Q: What is the target, and where is the site?

A: It is SarZ, a bacterial helix-turn-helix transcriptional regulator. The site is mostly helical and mixes acidic and hydrophobic side chains.

Q: The target sequence is: MANELLKLENQLCFSLYASTRQMTKIYRPLLKELNITYPQYLTLLVLWEVQTISVKSLGERLFLDSGTLTPMLKRMEENGLITRVRSTSDERVVEISLTKKGIQAEDKAESIPVNFIKHLNLEEEEFLQLKKILAKMMDNFDK

The starting antibody Fv, numbered sequentially along each chain, is: VH: EVQLQQSGAELVKPGASVKLSCTASGFSITDYKMHWVKQRPEQGLEWIGRINARADTTKYDPKFQGKATITADTSSNSAYLQLSSLTSEDTAVYYCSRNDYGATMAYWGQGTLVTVSA VL: DIQMTQSPSSLSASLGGKVTITCKASQDIYFPRAWYQHKPGKGPRLLIHYFGQLAPGIPSRFSGSGSGRDYSFSISNLEPEDIATYYCLQYVSGYTFGGGTKLEIK

Modelled complex:
């Protein structure tokens, strides 16, 4: 008899992992018009709020280190979505800013969250409770 | 304090054009999307369109394509609604609105009455 | 092109009572919807924004719920200042208001 605690179906960690992978598959066709990846989409979400951010602060917002971010940001710059400039006040700081193309991409992206939510097919109460639980988990992980 | 101050009532002839203004205070129109909404006498609300002044982009309800033109002037912190080829069906109160909470229209002007009369 | 069918078109209720207004969308909408109060001579007032959440300063006697295509809005403990026309709005695809509900309090 298998240990119930060791059954895959009883693992919350697998549920989160599998859900995240399926989520990425759902996003891929939604992001096609913008020709961006899911991590690039998350970066744009931050920049649409703040317009300019340091690479360090972006990493803190996205839970990514600079080694992961730098190649992604270079490709976004090559595609004309952002600019990267060293700060005039501190050359160790690289600032990321939206271009006009990056700003205008927000309008093309307006349908993405709604179309993603359709795939979840959750009641609003379930959606809000899930976000609350995940936020609590993230807060506990920082302890 | 967020305020949207709309221009005064307009009496215009059929076939003419009119341009309505909405001046914002308490925020910059480059930070929010500005919407226009129509209400005909004794009828409900109809969304006309919106402008993203930062992106310099607009979207319109298909019913208002060709009828309405939405522009913005960031130096005066104002949005504009131009209505062309006016008919009696354009007689209405026109509201400007600012989004908040994502894309929800949260703050509203006092409305501008446009009367189209021969 | 999403249509919003709001009912009833008019409604009469007693002070302290409860009313419920419904909107049915022509296709599934999820969280981008809102409810507005509109009084003559003023701009509409946002009551409920996406996820059924109350706008700032709106008392908890207002509520909204729903899923898929069917959405409802309720006012409990009716007060004289609740006399108004109420509108639902979807903004999943474009922006479409319901036809409105005139509320009278007798």
């Amino acid at each position: 008899m298998a240990n119930e605690l060791l059954k895959l179906e009883n693992q919350l960690c697998f549920s989160l992992y599998a859900s995240t992978r399926q989520m990425t598959k759902i996003y891929r066709p939604l992001l096609k018009e913008l020709n961006i990846t899911y991590p690039q989409y998350l970066t744009l979400l931050v920049l649409w709020e703040v317009q300019t951010i340091s690479v360090k602060s972006l990493g803190e917002r996205l839970f990514l280190d600079s080694g992961t971010l730098t190649p992604m940001l270079k490709r976004m710059e090559e595609n004309g979505l952002i600019t990267r400039v060293r700060s005039t006040s501190d050359e160790r700081v690289v600032e990321i800013s939206l271009t006009k193309k990056g700003i205008q991409a927000e309008d093309k992206a307006e349908s993405i969250p709604v179309n993603f939510i359709k795939h979840l097919n959750l009641e609003e109460e379930e959606f809000l409770q899930l976000k609350k639980i995940l936020a609590k988990m993230m807060d506990n992980f920082d302890k | 304090e967020v305020q949207l101050q709309q221009s005064g009532a307009e009496l215009v002839k059929p076939g003419a054009s009119v341009k309505l203004s909405c001046t914002a205070s308490g925020f910059s129109i480059t930070d929010y999307k500005m919407h226009w909404v129509k209400q005909r006498p004794e009828q409900g609300l109809e969304w006309i369109g919106r402008i993203n002044a930062r992106a310099d982009t607009t979207k319109y309800d298909p019913k208002f394509q060709g009828k309405a033109t939405i522009t913005a002037d960031t130096s005066s912190n104002s949005a504009y609604l131009q209505l062309s080829s006016l008919t009696s069906e354009d007689t209405a109160v026109y509201y400007c609105s600012r989004n908040d909470y994502g894309a929800t229209m949260a703050y509203w002007g006092q409305g501008t009455l446009v009367t189209v009369s021969a | 092109d999403i249509q919003m069918t709001q009912s009833p078109s008019s409604l009469s209720a007693s002070l302290g009572g409860k009313v419920t207004i419904t909107c049915k969308a022509s296709q599934d909408i999820y969280f981008p919807r809102a409810w507005y109060q509109h009084k003559p001579g003023k701009g509409p007032r946002l009551l409920i924004h996406y996820f059924g959440q109350l706008a700032p300063g709106i008392p908890s006697r207002f509520s909204g719920s729903g899923s898929g295509r069917d959405y409802s809005f309720s006012i409990s403990n009716l007060e004289p200042e609740d006399i108004a026309t109420y509108y639902c709005l979807q903004y999943v695809s474009g922006y479409t208001f319901g036809g409105g509900t005139k509320l009278e309090i007798k």

What are the answers based on?

A: All structures and outcomes are computed, and none has experimental confirmation.

Q: Heavy-chain R54, in CDR-H2, hydrogen-bonds to target Q51 and lies against I103. What would you expect from R54E?

A: Expect much weaker binding. No reliable pose emerges. Glutamate is shorter, and its charge probably suits this acidic surface poorly.

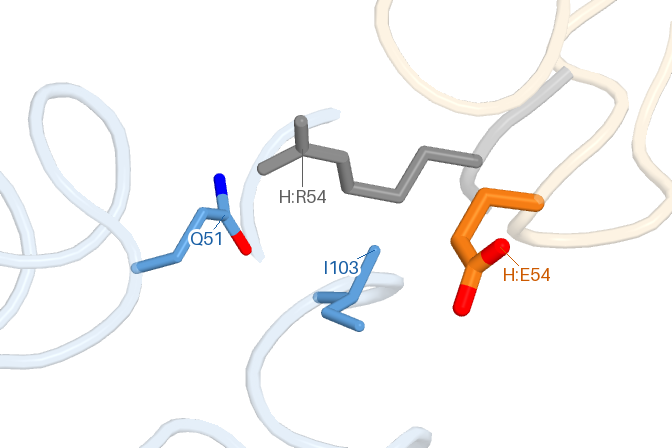
Heavy-chain R54E beside target Q51 and I103, with the old side chain gray, the new one orange and the target blue. Only one of the repeated predictions is pictured each time, with dashes for its possible hydrogen bonds; only those that persist from model to model count as bonds in the text.

Q: Next come heavy-chain S28T/D31N and light-chain F51L/G52R. The heavy-chain pair makes no lasting contact; in CDR-L2, F51 rests on target F127 and L128, and G52 grazes E124. Weaker or stronger?

A: Predicted stronger, so this becomes the reference. L51 keeps the hydrophobic contacts and adds target E124, while R52 lies along L128 and forms salt bridges with E124 and E125. Charge pairing plausibly helps, but this round cannot apportion credit.

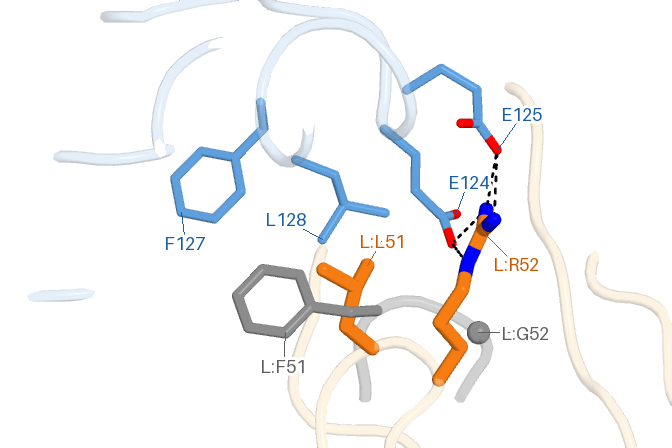
Light-chain F51L/G52R with target E124, E125, F127 and L128.

Q: Light-chain L51 now touches target E124, F127 and L128. Would L51F be a step backward?

A: Yes, predicted binding worsens sharply. Phenylalanine touches the same residues, but light-chain F31 loses target F127, and light-chain G66 loses a backbone hydrogen bond to E124. With R52 alongside, the ring may crowd its neighbours.

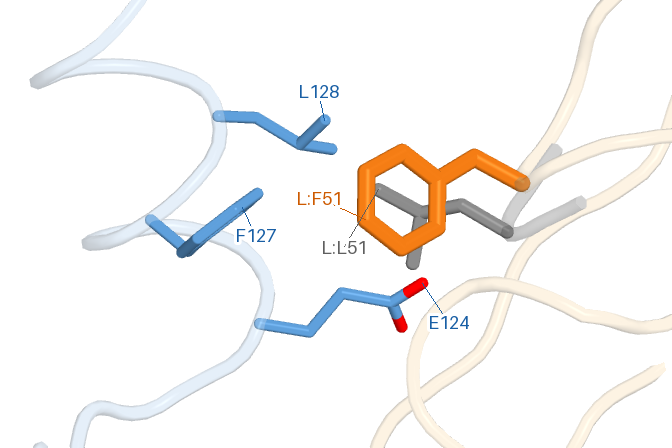
Light-chain L51F with target E124, F127 and L128.

Q: Consider heavy-chain D56G with light-chain L51F/R52N/V92L. D56 skims target K100, L51 and R52 cover the patch from E124 to L128, and V92 meets V114. What happens to binding?

A: It decreases greatly in the prediction. N52 hydrogen-bonds to target E124 in place of the salt bridges, F51 and L92 keep their predecessors' contacts, and G56 has none. L51F is costly alone, so the others' share is unclear.

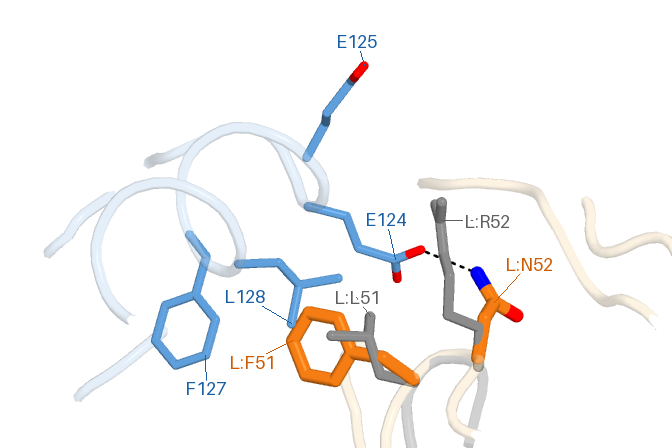
Light-chain L51F/R52N with target E124, E125, F127 and L128.

Q: Light-chain S93, in CDR-L3, has no stable target contact. Is S93D predicted to improve on the reference?

A: No, it is roughly equal, and the reference stays. Aspartate also makes no lasting contact, which probably explains the tolerance.

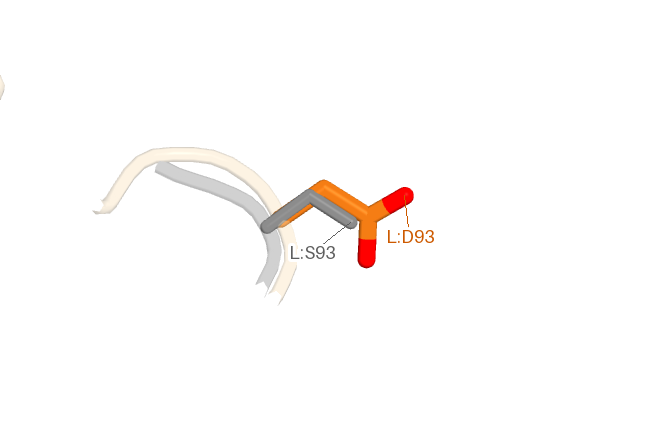
Light-chain S93D, with no target residue close enough to draw.

Q: Take heavy-chain D56N with light-chain Y30N/R33K/V92F. D56 brushes target K100, Y30 covers V114, I117 and K118, R33 pairs with E124, and V92 meets V114. Which way does affinity move?

A: Steeply downward in the model, with no dependable pose. Losing the tyrosine ring may matter, but no replacement is isolated.

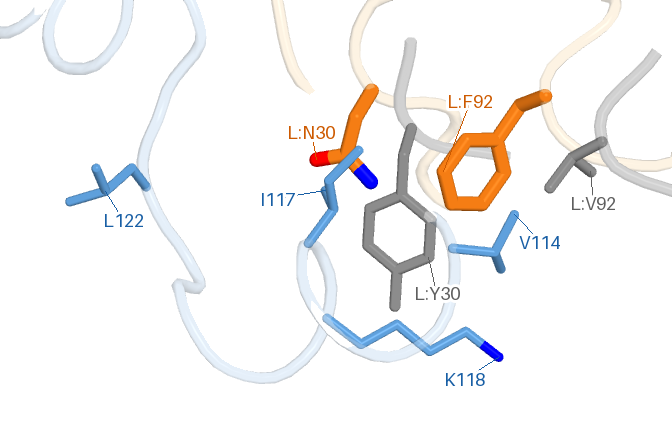
Light-chain Y30N/V92F with target V114, I117, K118 and L122.

Q: Light-chain P32, in CDR-L1, sits against target V114. What would you expect from P32V?

A: Expect stronger binding; this is the new reference. Valine hardly reaches V114, but light-chain F31 gains target E123 and E124, and heavy-chain R50 gains a salt bridge to E110. Light-chain L51, R52 and G66 each give up an interaction with E124. Removing proline may let the loop settle differently.

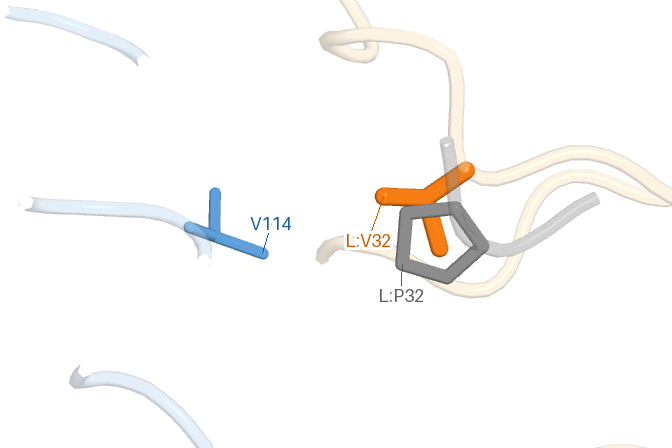
Light-chain P32V with target V114.

Q: Light-chain Y50, in CDR-L2, only grazes target I117 and F127. Weaker or stronger with Y50G?

A: Predicted weaker, so it is dropped. Glycine just brushes target E124, and light-chain R52 regains its salt bridge there. The contacts explain little; perhaps the ring supports neighbouring residues.

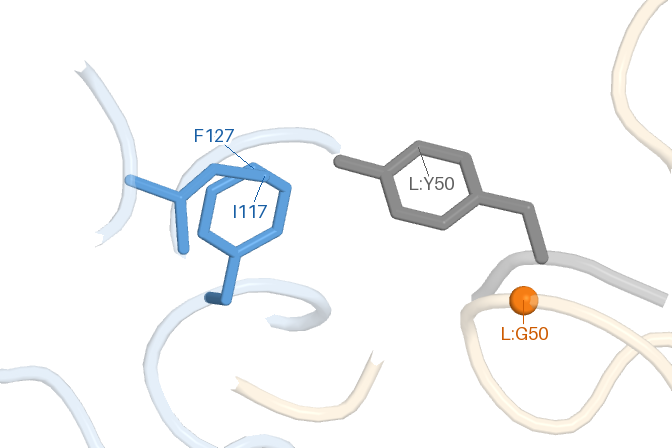
Light-chain Y50G with target I117 and F127.

Q: Heavy-chain A53, in CDR-H2, has no persistent target contact. Would A53L be a step backward?

A: No, a predicted step forward, and it becomes the reference. Leucine only skims target K100, and heavy-chain R50 loses its bridge to E110, so the contacts do not explain the gain.

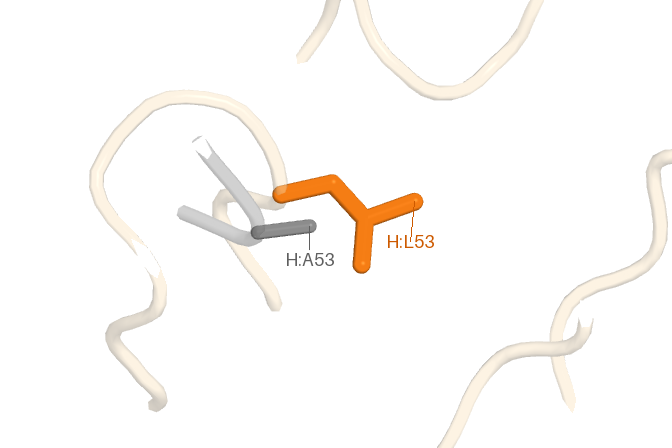
Heavy-chain A53L, with no target residue near enough to show.

Q: Light-chain Y30 lies across target V114, I117 and K118. What happens to binding with Y30D?

A: Predicted binding falls heavily. Aspartate keeps only I117, and light-chain F31 and S67 lose target E123. A small charged group probably cannot cover this largely nonpolar surface.

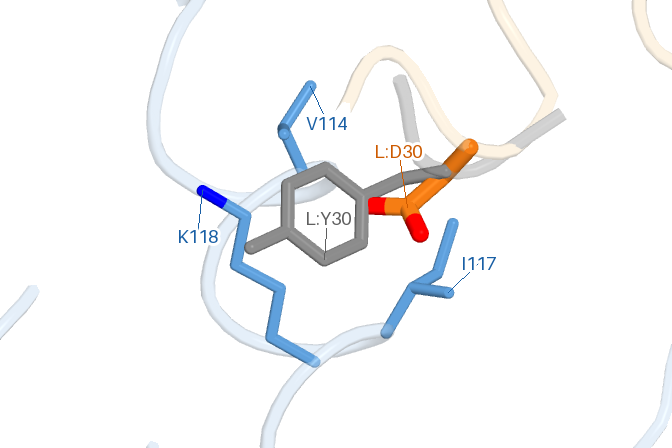
Light-chain Y30D with target V114, I117 and K118.

Q: Now heavy-chain R50N/R54H with light-chain F31K/R52T. R50 pairs with target D107, R54 holds Q51, K100 and I103, F31 touches I117, E123, E124 and F127, and R52 bridges to E125. Is this predicted to be an improvement?

A: No, a large step backward, without a trustworthy pose. Removing arginines from an acidic site is a plausible cause, but the phenylalanine goes too.

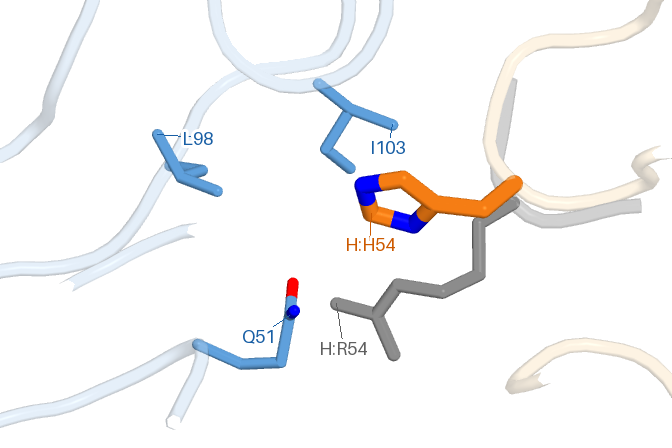
Heavy-chain R54H, laid onto the earlier design's pose, with target Q51, L98 and I103.

Q: Light-chain F31 nestles among target I117, E123, E124 and F127. Where does affinity go with F31D alone?

A: Far downward, as modelled, and no convincing pose remains. Aspartate likely sacrifices hydrophobic packing while bringing negative charge near the glutamates.

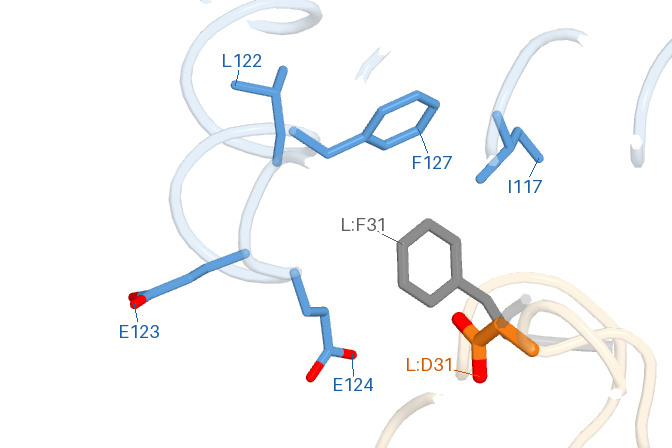
Light-chain F31D with target I117, L122, E123, E124 and F127.

Q: What would you expect from heavy-chain L53V/R54Y with light-chain Y30R/F31L? L53 skims target K100, R54 holds Q51 and I103, and the light-chain rings flank I117.

A: Expect much weaker binding, with no reliable pose. Leucine keeps position 31 hydrophobic, but the accompanying replacements hide whether that could suffice.

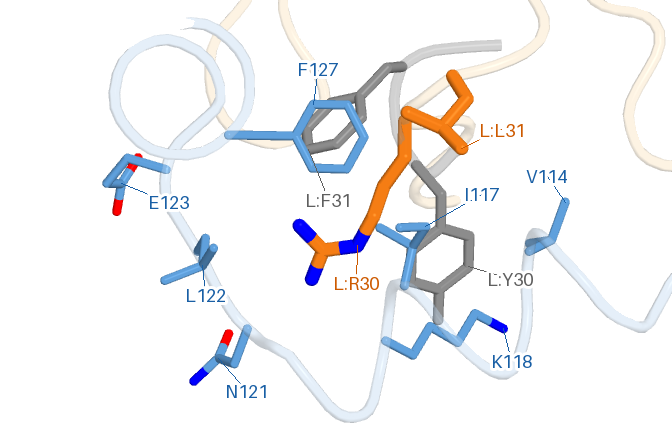
Light-chain Y30R/F31L with target V114, I117, K118, N121, L122, E123 and F127.

Q: Take heavy-chain L53I/D56T with light-chain F31N/R33Y. L53 and D56 graze target K100, F31 contacts I117 and F127, and R33 pairs with E124. Weaker or stronger?

A: Predicted far weaker, and the model finds no secure pose. Losing both ring packing and a salt bridge could account for it, though neither is isolated here.

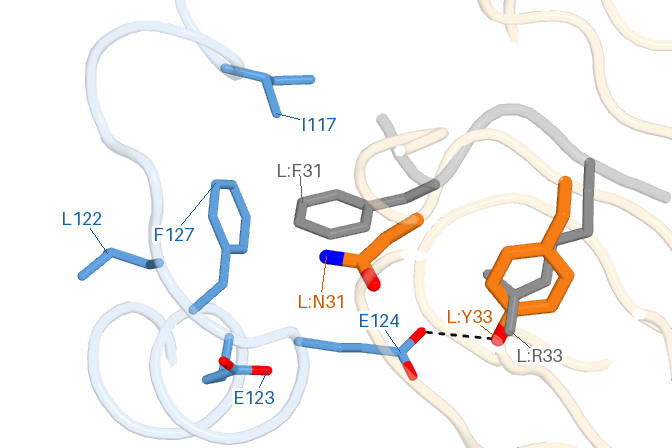
Light-chain F31N/R33Y with target I117, L122, E123, E124 and F127.

Q: Which design is best overall?

A: The one carrying heavy-chain S28T/D31N/A53L and light-chain P32V/F51L/G52R. It is predicted to bind far better than the start, with a confidently modelled interface.

Its sequence is: VH: EVQLQQSGAELVKPGASVKLSCTASGFTITNYKMHWVKQRPEQGLEWIGRINLRADTTKYDPKFQGKATITADTSSNSAYLQLSSLTSEDTAVYYCSRNDYGATMAYWGQGTLVTVSA VL: DIQMTQSPSSLSASLGGKVTITCKASQDIYFVRAWYQHKPGKGPRLLIHYLRQLAPGIPSRFSGSGSGRDYSFSISNLEPEDIATYYCLQYVSGYTFGGGTKLEIK

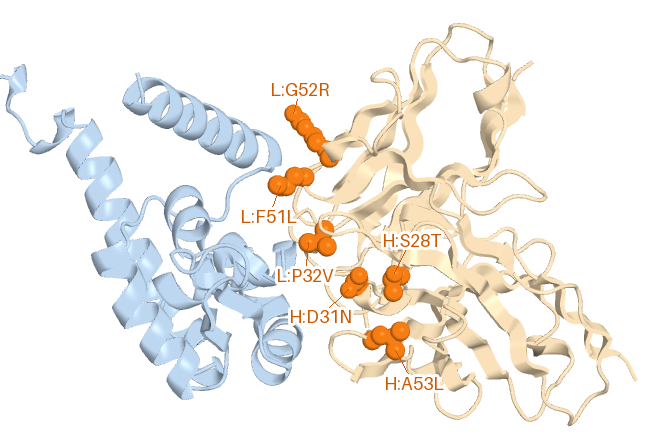
The whole final complex, with the target pale blue, the binder pale orange and side chains that differ from the start as orange spheres.

Q: What does this target want from a binder?

A: The predictions favor positive charges around a hydrophobic centre. Heavy-chain K33 and K59 pair with target E110, and heavy-chain R50 with D107, while heavy-chain R54 reaches Q51 and I103. Light-chain R33 and R52 meet target E124 and E125. Most of these charges are never varied alone, so their individual value is inferred.

Light-chain Y30 and F31 supply rings for the surface around target V114, I117 and F127. In the light chain, the predictions also prefer leucine to phenylalanine at 51 beside R52, and valine to proline at 32; at heavy-chain 53, leucine beats alanine. They argue against acidic replacements at heavy-chain 54 or light-chain 30 and 31, and against trimming light-chain Y50 to glycine.